Side-chain swaps in an antibody Fv against a plant leucine-rich repeat protein

The starting design was an antibody Fv modelled against a leucine-rich repeat-containing N-terminal plant-type domain-containing protein from Pentapetalae, possibly just one domain of it. Structures and outcomes here all came from computation, and no affinity was measured.

Target: MWNNISGEIPVEIGNITSLELIFLSGNELTGAVPEQLGFLPNLRIMQIDDNKLSGPIPLSFANLNKTKHFHMNNNSLSGQIPAELSKLPNLIHLLLDNNNFSGILPPELSKTPNLTILYAFLFCPMCIVT

Starting design: VH: QVQLVQSGAEVKKPGSSVKVSCKASGGFTEDLAISWVRQAPGQGLEWMGGILPEYGFANYAQKFQGRVTITADESTSTAYMELSSLRSEDTAVYYCARSPYLPEDRNAIWGQGTMVTVSS VL: DIQMTQSPSTLSASVGDRVTITCRASRDIHFYLAWYQQKPGKAPKLLIYLANKLQSGVPSRFSGSGSGTEFTLTISSLQPDDFATYYCQQDYRTLGLTFGGGTKVEIK

The two are predicted to dock like this:
Amino acid sequence: MWNNISGEIPVEIGNITSLELIFLSGNELTGAVPEQLGFLPNLRIMQIDDNKLSGPIPLSFANLNKTKHFHMNNNSLSGQIPAELSKLPNLIHLLLDNNNFSGILPPELSKTPNLTILYAFLFCPMCIVT
Amino acid sequence: QVQLVQSGAEVKKPGSSVKVSCKASGGFTEDLAISWVRQAPGQGLEWMGGILPEYGFANYAQKFQGRVTITADESTSTAYMELSSLRSEDTAVYYCARSPYLPEDRNAIWGQGTMVTVSS
Amino acid sequence: DIQMTQSPSTLSASVGDRVTITCRASRDIHFYLAWYQQKPGKAPKLLIYLANKLQSGVPSRFSGSGSGTEFTLTISSLQPDDFATYYCQQDYRTLGLTFGGGTKVEIK
């Protein structure tokens, strides 16, 4: 929810293996996105958009085989968008716009099997709409 | 297809509470969200809050925070909305609806509505 | 809460007219916008989801467009069955939905 929670996302959240939903949208969270969130075997929704998060999308997020929604837009995320996200079998919505990503939009994302919304405005010469 | 069946109309006095039920006739499914929406006579639709019954996770519109409680009972496949400290302005039709939680569950399923009249 | 501002509040039109209804979000909601039709005494009916996708069974004269903060519902040629009230609704925030104020489409 949309609150005034501040600080960093605790790495210990990755130990909650039963966790299926992360709703941290619209807060004042800072720091890097912990790679430990990519170890959540049952995670279905990750909504961490509209915060002050920084650093890269962790490569471990390519392990989130049950996740359907990645909302990471409106932060200060950086680095390159991992091409490995194209391998996620259940990914439907990937929102990455209004961040500081660099490099190209990986062309492999066009081959993501269930992706219907890809929004990476600053780096989206081809938006996937399927 | 699931139908949403709501409890009957209620007449309440100011200051009391009302609890409206919403039964999912086909049961609660995975990734289901139930929203509560009200409509005062001649007025627009107003989202009050909703719940993910699978997780027992509820959230509320800012306007209703502190007065509304939304719950669900998985064993009876029934969601509930309780509104406290009723005022005449709370006179409305109250709907439950299947909220768009995941794209594949796009739905047009609404309960029939429950009229709640608040009068002295 | 994300506020949805809908205009006009009332619209008078004749059968055959092109009708356009607009909806503005208080912040970027990408494509997460739905349009509903409601007739008196009835629950709302979903017309459009994801800004521009037509719900099954809805006539093709209905269309939606827009993204981000500005959205439009268009009825290309108004029919007698289309006199109703229309609502936009954002679903960008899971369990944080909001409706626009509505647009009543009346005869004349």
């Amino acid at each position: 929810m949309w609150n005034n929670i501040s600080g960093e996302i605790p790495v210990e959240i990755g130990n909650i293996t039963s966790l299926e939903l992360i709703f941290l949208s619209g807060n004042e969270l800072t720091g890097a996105v912990p790679e430990q969130l990519g170890f959540l075997p049952n995670l279905r929704i990750m909504q961490i958009d509209d915060n002050k998060l920084s650093g890269p999308i962790p490569l471990s997020f390519a392990n989130l085989n049950k996740t359907k929604h990645f909302h990471m837009n409106n932060n200060s995320l950086s680095g390159q968008i991992p091409a490995e996200l194209s391998k996620l079998p259940n990914l439907i919505h990937l929102l990455l716009d209004n961040n500081n990503f660099s490099g190209i939009l990986p062309p492999e994302l066009s081959k993501t099997p269930n992706l219907t919304i890809l929004y990476a405005f600053l780096f989206c010469p081809m938006c996937i709409v399927t | 297809q699931v139908q949403l069946v709501q409890s009957g109309a209620e007449v309440k006095k100011p200051g009391s509470s009302v609890k409206v039920s919403c039964k999912a006739s086909g049961g609660f499914t995975e990734d289901l969200a139930i929203s509560w929406v009200r409509q005062a006579p001649g007025q627009g639709l107003e989202w009050m809050g909703g719940i993910l019954p699978e997780y027992g996770f509820a959230n509320y519109a800012q306007k209703f925070q502190g007065r509304v409680t939304i719950t669900a009972d998985e064993s009876t496949s029934t969601a509930y909305m309780e509104l406290s400290s009723l005022r005449s302005e709370d006179t409305a039709v109250y709907y439950c609806a299947r909220s768009p939680y995941l794209p594949e569950d796009r739905n047009a399923i609404w309960g029939q509505g429950t009229m709640v009249t608040v009068s002295s | 809460d994300i506020q949805m501002t809908q205009s006009p509040s009332t619209l008078s039109a004749s059968v055959g007219d092109r009708v356009t209804i607009t909806c503005r979000a208080s912040r970027d909601i990408h494509f997460y916008l739905a349009w509903y039709q409601q007739k008196p005494g009835k629950a709302p009916k979903l017309l459009i989801y994801l800004a521009n996708k037509l719900q099954s069974g809805v006539p093709s004269r209905f269309s939606g467009s827009g993204s981000g903060t500005e959205f439009t519902l268009t009825i290309s040629s108004l029919q007698p069955d289309d006199f109703a009230t229309y609502y936009c609704q954002q679903d960008y925030r899971t369990l944080g939905l909001t409706f626009g104020g509505g647009t009543k489409v009346e005869i004349k």

Binder residues are marked HC (heavy chain) or LC (light chain) and numbered sequentially along each chain, without an antibody numbering scheme. Unmarked residues belong to the target.

The Fv lay across the target's strands and neighbouring loops. Acidic residues in CDR-H1 and CDR-H2 paired with Arg44 and Lys68, while HC Leu52, HC Phe57 and LC Thr94 gathered around Phe23. CDR-H3 rested on Ile45, Lys68, His69 and His93. The light chain covered His71, Leu95 and Tyr119 and reached the acidic loop residues Asp49, Asp50 and Asp97.

1. Aspartate in place of HC Glu54, tryptophan in place of HC Tyr55 and arginine in place of HC Leu102 gave a large predicted loss against the starting design. In CDR-H2, HC Glu54 had formed a salt bridge with Arg44, and HC Tyr55 had hydrogen-bonded to Glu20 and Arg44. HC Leu102 had lain against Lys68 and His69, where arginine might meet repulsion. The variant could not be placed reliably, so the cause stayed uncertain.

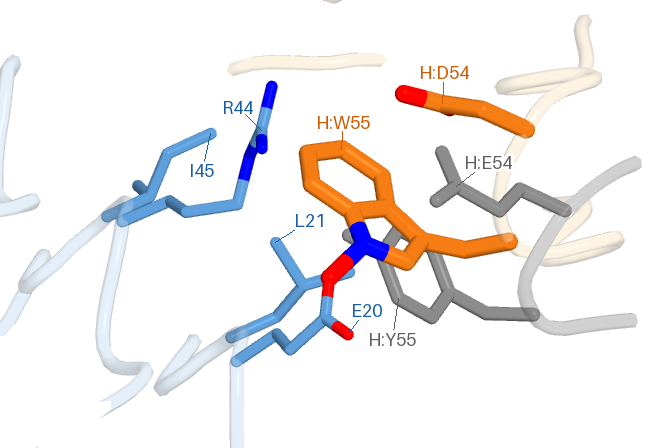
Tryptophan in place of HC Tyr55 and aspartate in place of HC Glu54 near Glu20, Leu21 and Arg44, with old side chains gray, new ones orange and target residues blue. The close-ups each come from a single predicted structure, whose polar contacts are dashed; only those that persist from model to model count as bonds in the text.

2. Asparagine in place of HC Asp31, arginine in place of HC Tyr101 and threonine in place of LC Tyr32 were predicted to destabilize the complex greatly. The old residues had paired with Arg44 and Lys68, covered Ile45, and contacted His71 and Leu95, respectively. No dependable pose emerged. Removing an acid while adding a base near a positive patch may have hurt, as may losing the rings.

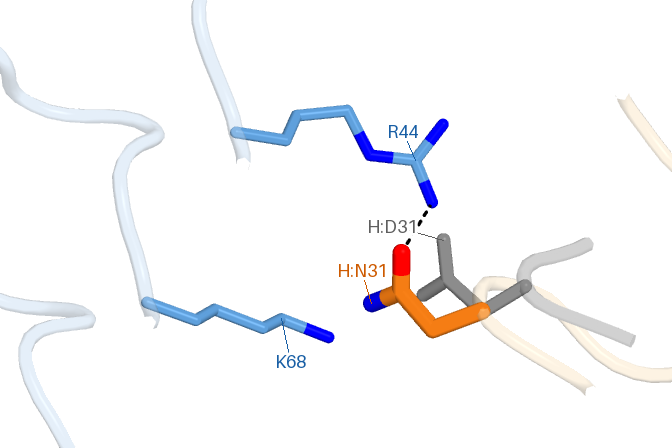
Asparagine in place of HC Asp31, with Arg44 and Lys68.

3. Alanine in place of HC Pro103 and leucine in place of LC Arg27 left the prediction essentially unchanged. The proline's contact with His93 and the arginine's salt bridge to Asp50 both disappeared, suggesting that neither was essential. The starting design remained the running best.

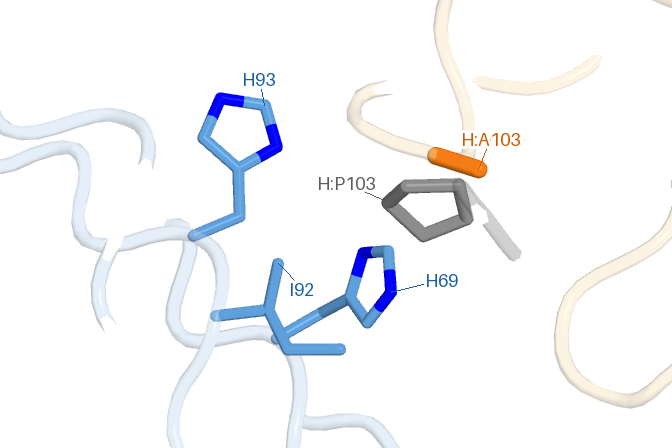
Alanine in place of HC Pro103, with His69, Ile92 and His93.

4. A large predicted loss followed tryptophan in place of HC Asp31 and phenylalanine in place of LC His30. The histidine, in CDR-L1, had sat against Asn73 and Tyr119 and hydrogen-bonded to Asp97. Phenylalanine cannot make that bond, and tryptophan cannot replace the aspartate's salt bridges, but the pose was too uncertain to show what mattered.

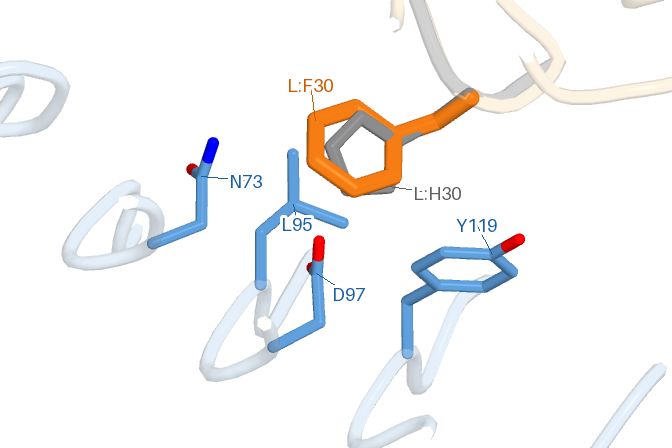
Phenylalanine in place of LC His30, overlaid on the earlier design's pose, with Asn73, Asp97 and Tyr119.

5. Aspartate in place of both HC Glu30 and HC Glu104 was predicted to be about neutral. Neither shorter acid kept a steady contact. HC Glu104 had only grazed Ile92, and the salt bridge from HC Glu30 to Arg44 seemed dispensable, perhaps because other acids lay nearby.

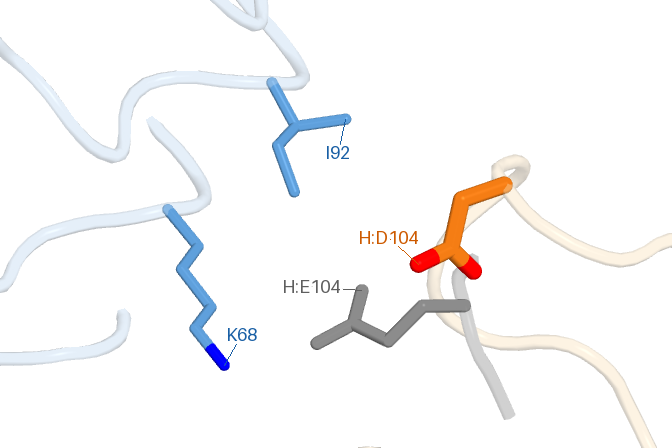
Aspartate in place of HC Glu104, with Lys68 and Ile92.

6. Arginine in place of HC Tyr55 and leucine in place of LC His30 brought a predicted loss. The first swap removed a ring from Glu20 and Leu21 and put positive charge where Arg44 had been a partner. The second removed the hydrogen-bond donor for Asp97. Either could have contributed, and no trustworthy pose was available.

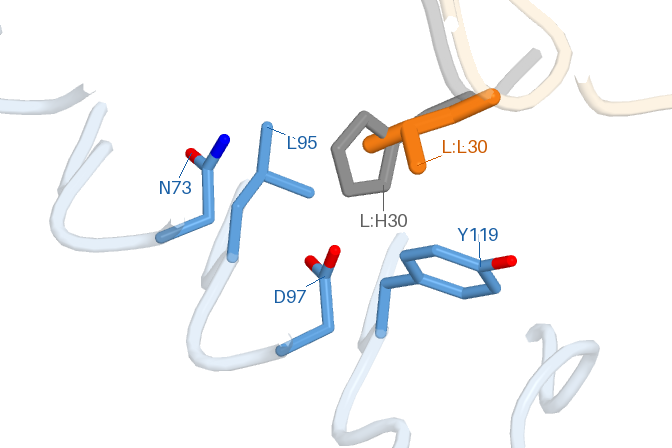
Leucine in place of LC His30, with Asn73, Asp97 and Tyr119.

7. With aspartate in place of HC Phe57 and leucine in place of LC Arg93, the predicted loss was large. The phenylalanine had rested on Phe23, and the arginine, in CDR-L3, on Trp2. A carboxylate is a poor substitute against an aromatic surface, though that explanation stayed tentative because the binding geometry was unresolved.

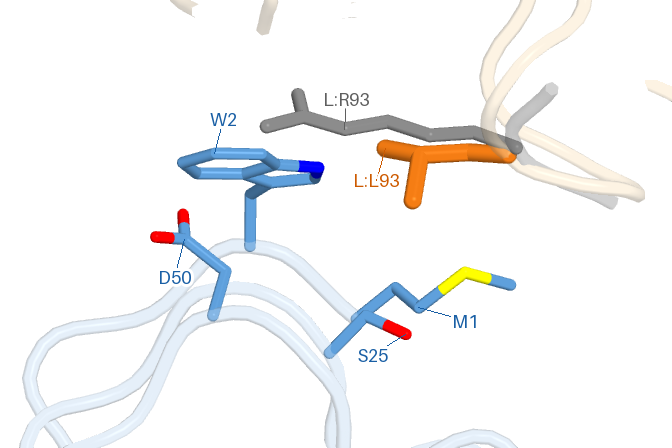
Leucine in place of LC Arg93, with Trp2, Ser25 and Asp50.

8. Threonine in place of HC Asp31 and phenylalanine in place of HC Tyr101 made little predicted difference. The new ring still covered Ile45. HC Thr31 made no steady contact and HC Glu30 lost its bridge to Arg44, while LC Arg93 gained one to Asp49. HC Asp31 thus appeared replaceable, so its removal alone probably did not explain designs 2 and 4.

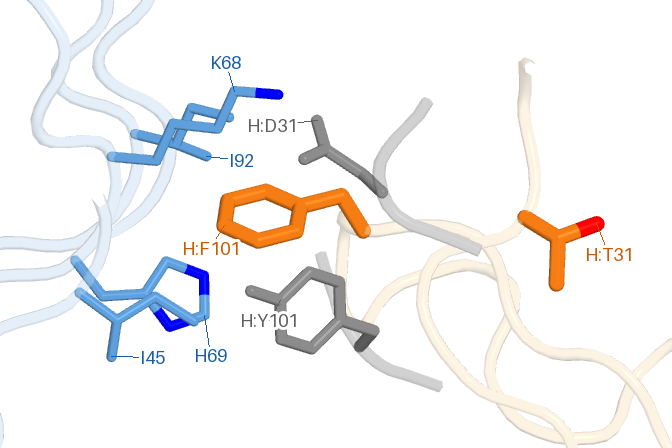
Phenylalanine in place of HC Tyr101 and threonine in place of HC Asp31, with the old binder overlaid on the new pose beside Ile45, Lys68 and His69.

9. Histidine in place of HC Leu102 and phenylalanine in place of LC Tyr32 gave a predicted gain. Where leucine had only packed, HC His102 also hydrogen-bonded to His69. LC Phe32 gave up the hydrogen bond to His71 but lay on Leu95 and Ile117, a hydrophobic patch suited to a plain ring. HC Glu104 also gained a hydrogen bond to Thr116. The swaps could not be credited separately, and both entered the new running best.

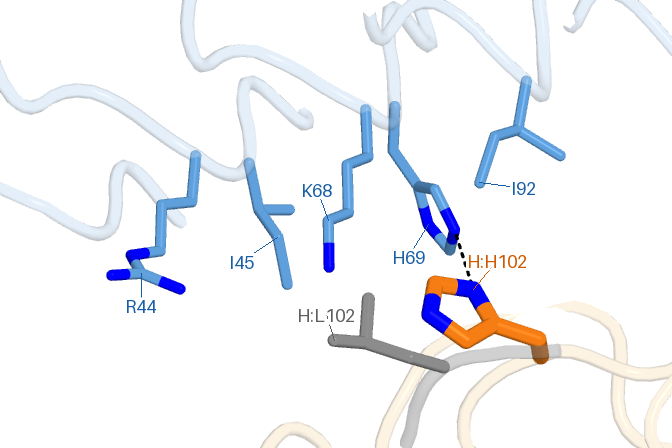
Histidine in place of HC Leu102, with Lys68, His69 and Ile92.

10. Tyrosine in place of HC Glu30, glycine in place of HC Glu54 and tyrosine in place of LC Phe32 were predicted to destabilize the complex severely. Both glutamates had paired with Arg44, and the phenylalanine had covered Leu95 and Ile117. The lost charges or the restored hydroxyl may have been responsible, but the model gave no firm placement.

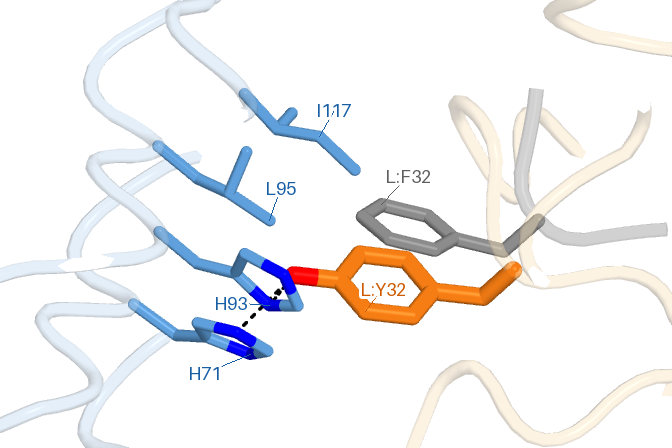
Tyrosine in place of LC Phe32, with His93, Leu95 and Ile117.

11. Leucine in place of HC Tyr101 and methionine in place of LC Phe31 were predicted to stabilize the complex. Leucine kept the contact with Ile45, and methionine those with Ile117 and Tyr119. Flexible nonpolar side chains may have fitted more easily than rings, although the unchanged partners did not explain the gain. This became the running best.

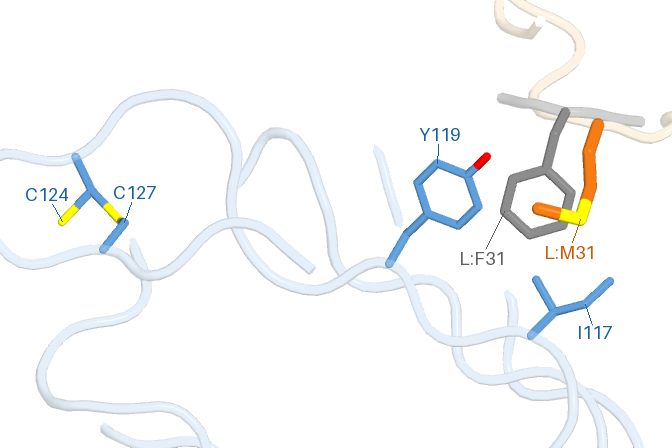
Methionine in place of LC Phe31, with Ile117 and Tyr119.

12. A predicted loss came with tyrosine in place of both HC Leu101 and HC His102, and proline in place of LC Thr94. HC Tyr101 still met Ile45, but HC Tyr102 lacked the histidine's hydrogen bond to His69 and its contacts with Ile45 and Ile92. Proline touched Gln47 without the threonine's hydrogen bond, and HC Glu104 lost its bond to Thr116. The thinner polar network plausibly accounted for the result.

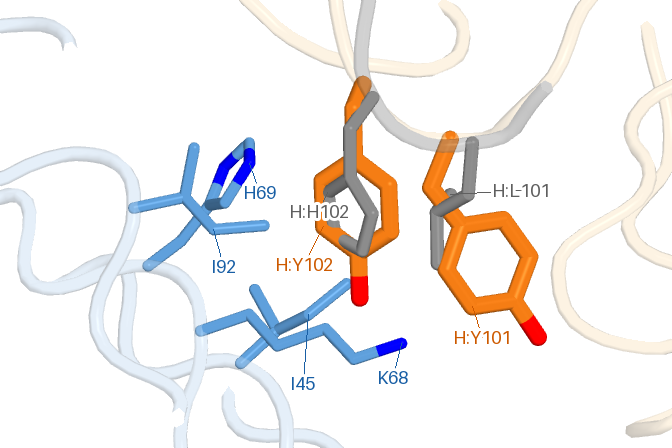
Tyrosine in place of HC His102 and HC Leu101, with Ile45, Lys68, His69 and Ile92.

13. Lysine in place of HC Glu104 and tyrosine in place of LC Phe32 produced a large predicted loss. The glutamate had hydrogen-bonded to His93 and Thr116, whereas lysine merely leaned on Thr116. LC Tyr32 bonded to His93 but left Leu95 and Ile117, and HC His102 lost its bond to His69. One new hydrogen bond apparently could not offset the wider disruption.

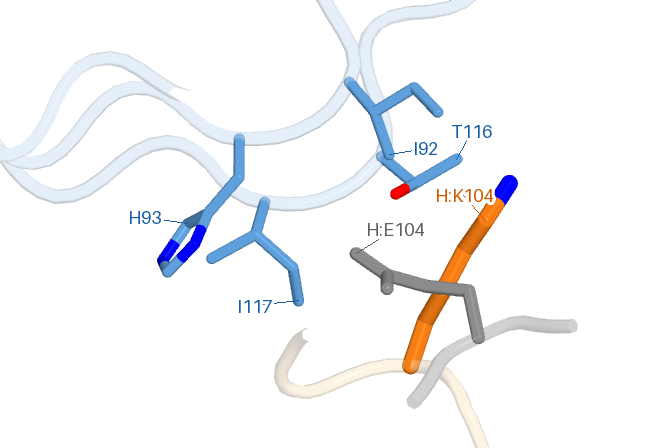
Lysine in place of HC Glu104, with His93 and Thr116.

14. Leucine in place of HC Tyr55 and glutamate in place of LC Thr94 were predicted to destabilize the complex. Leucine kept Leu21 but no longer reached Glu20. Glutamate stayed against Phe23 without hydrogen-bonding to Gln47, the bond also lost in design 12. That site may suit a small, neutral hydroxyl side chain.

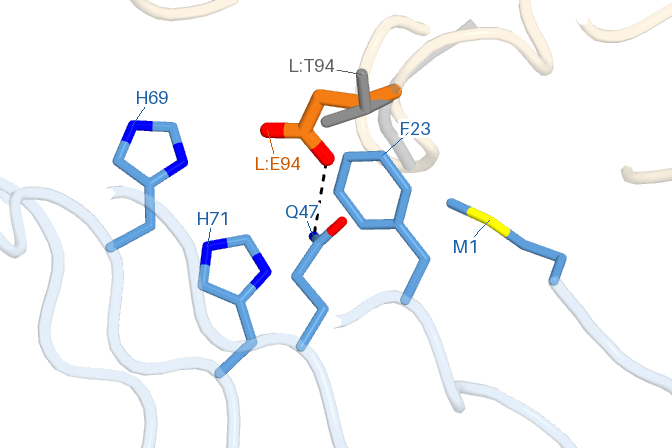
Glutamate in place of LC Thr94, with Phe23 and Gln47.

15. Isoleucine in place of HC Ala33, tyrosine in place of HC Pro103 and lysine in place of LC His30 yielded a predicted gain. HC Tyr103 lay against His93 and Ile117, where proline had only brushed His93. LC Lys30 turned the histidine's hydrogen bond with Asp97 into a salt bridge. Added surface and complementary charge were likely contributors, while HC residue 33 made no steady contact before or after. All three swaps joined the running best.

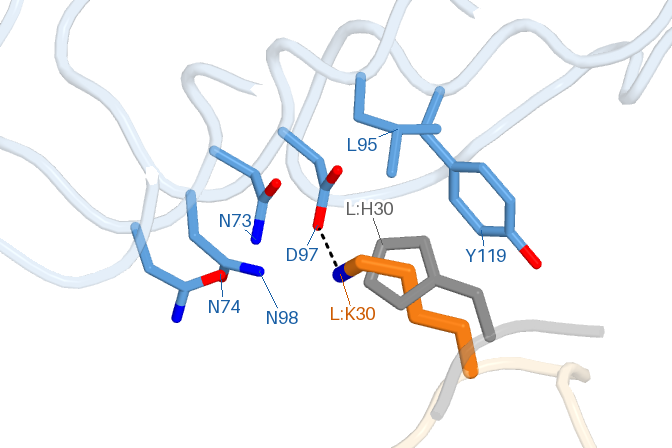
Lysine in place of LC His30, with Asn73, Asp97 and Tyr119.

16. Glutamine in place of LC Arg27, leucine in place of LC Gly96 and tyrosine in place of LC Leu97 led to a predicted gain. Glutamine gave up the salt bridge to Asp50, and the two CDR-L3 positions had no steady target contact in either design. The benefit may have been indirect, through loop shape, since HC Tyr103 now reached His71 and LC Lys30 hydrogen-bonded to Asn74, although HC Leu101 left Ile45. These swaps were carried forward.

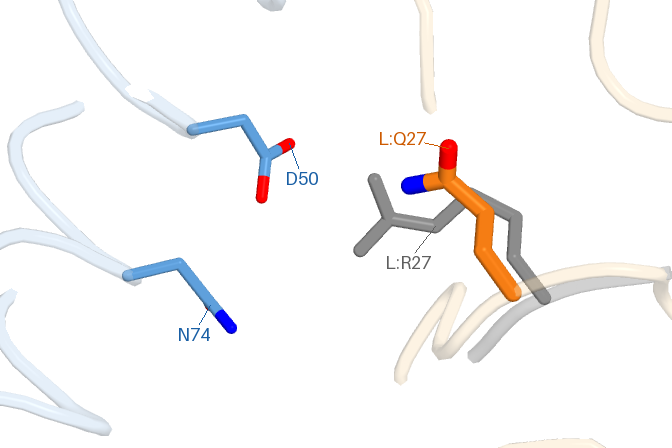
Glutamine in place of LC Arg27, with Asp50 and Asn74.

17. Tyrosine in place of HC Leu101, arginine in place of LC Gln27 and phenylalanine in place of LC Met31 caused a large predicted loss. Each restored residue gained locally: tyrosine reached Ile45 and hydrogen-bonded to Gln47, arginine paired with Asp50, and phenylalanine sat more fully on Tyr119. However, HC His102 lost its bond to His69, and HC Tyr103 and HC Glu104 lost their packing and hydrogen bond, respectively, with His93. The bulkier residues may have shifted CDR-H3 off these histidines.

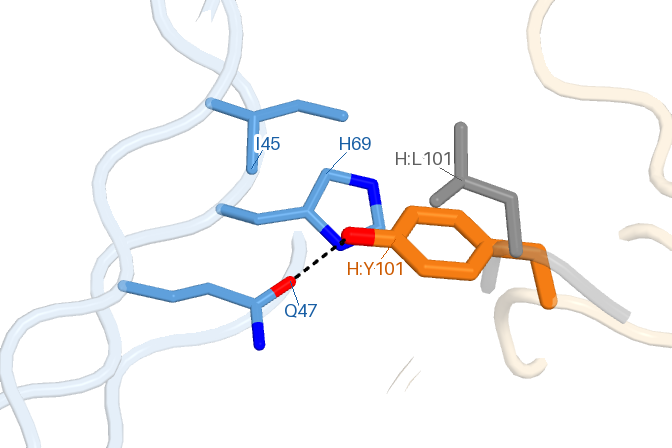
Tyrosine in place of HC Leu101, with Ile45, Gln47 and His69.

Design 16 was the overall best, with a confidently modelled interface and a large predicted gain over the start. It combined the swaps of designs 9, 11, 15 and 16.

Final design: VH: QVQLVQSGAEVKKPGSSVKVSCKASGGFTEDLIISWVRQAPGQGLEWMGGILPEYGFANYAQKFQGRVTITADESTSTAYMELSSLRSEDTAVYYCARSPLHYEDRNAIWGQGTMVTVSS VL: DIQMTQSPSTLSASVGDRVTITCRASQDIKMFLAWYQQKPGKAPKLLIYLANKLQSGVPSRFSGSGSGTEFTLTISSLQPDDFATYYCQQDYRTLLYTFGGGTKVEIK

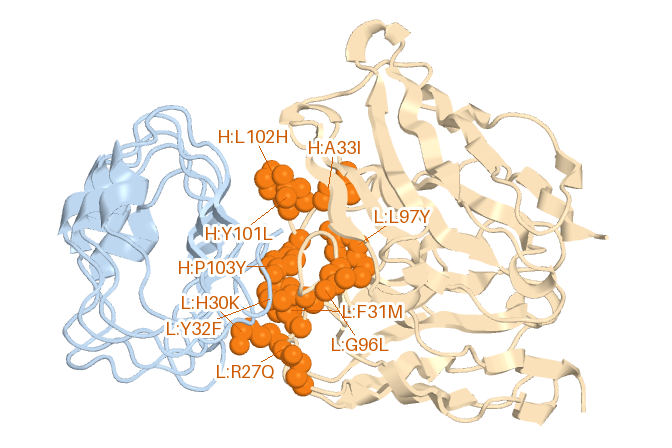
The whole final complex, with the target pale blue, the binder pale orange and side chains that differ from the start as orange spheres.

The predictions favored a CDR-H3 fitted to the target's histidines: leucine at HC 101 and histidine at HC 102 against His69, tyrosine at HC 103 over His71 and His93, and glutamate at HC 104 bonding to His93 and Thr116. On the light chain they favored lysine at LC 30 for Asp97, methionine at LC 31, phenylalanine at LC 32 for Leu95 and Ile117, and threonine at LC 94 for Gln47. The favored designs also kept HC Tyr55 by Leu21, HC Phe57 on Phe23 and acids near Arg44, though some of those salt bridges proved expendable.

The predictions argued against new positive charges near Arg44 and Lys68 or at HC 104, nonpolar residues at LC 30, a returning hydroxyl at LC 32, and extra contacts bought at the expense of CDR-H3's hold on His69 and His93. Because swaps always came in groups, each preference remained an inference.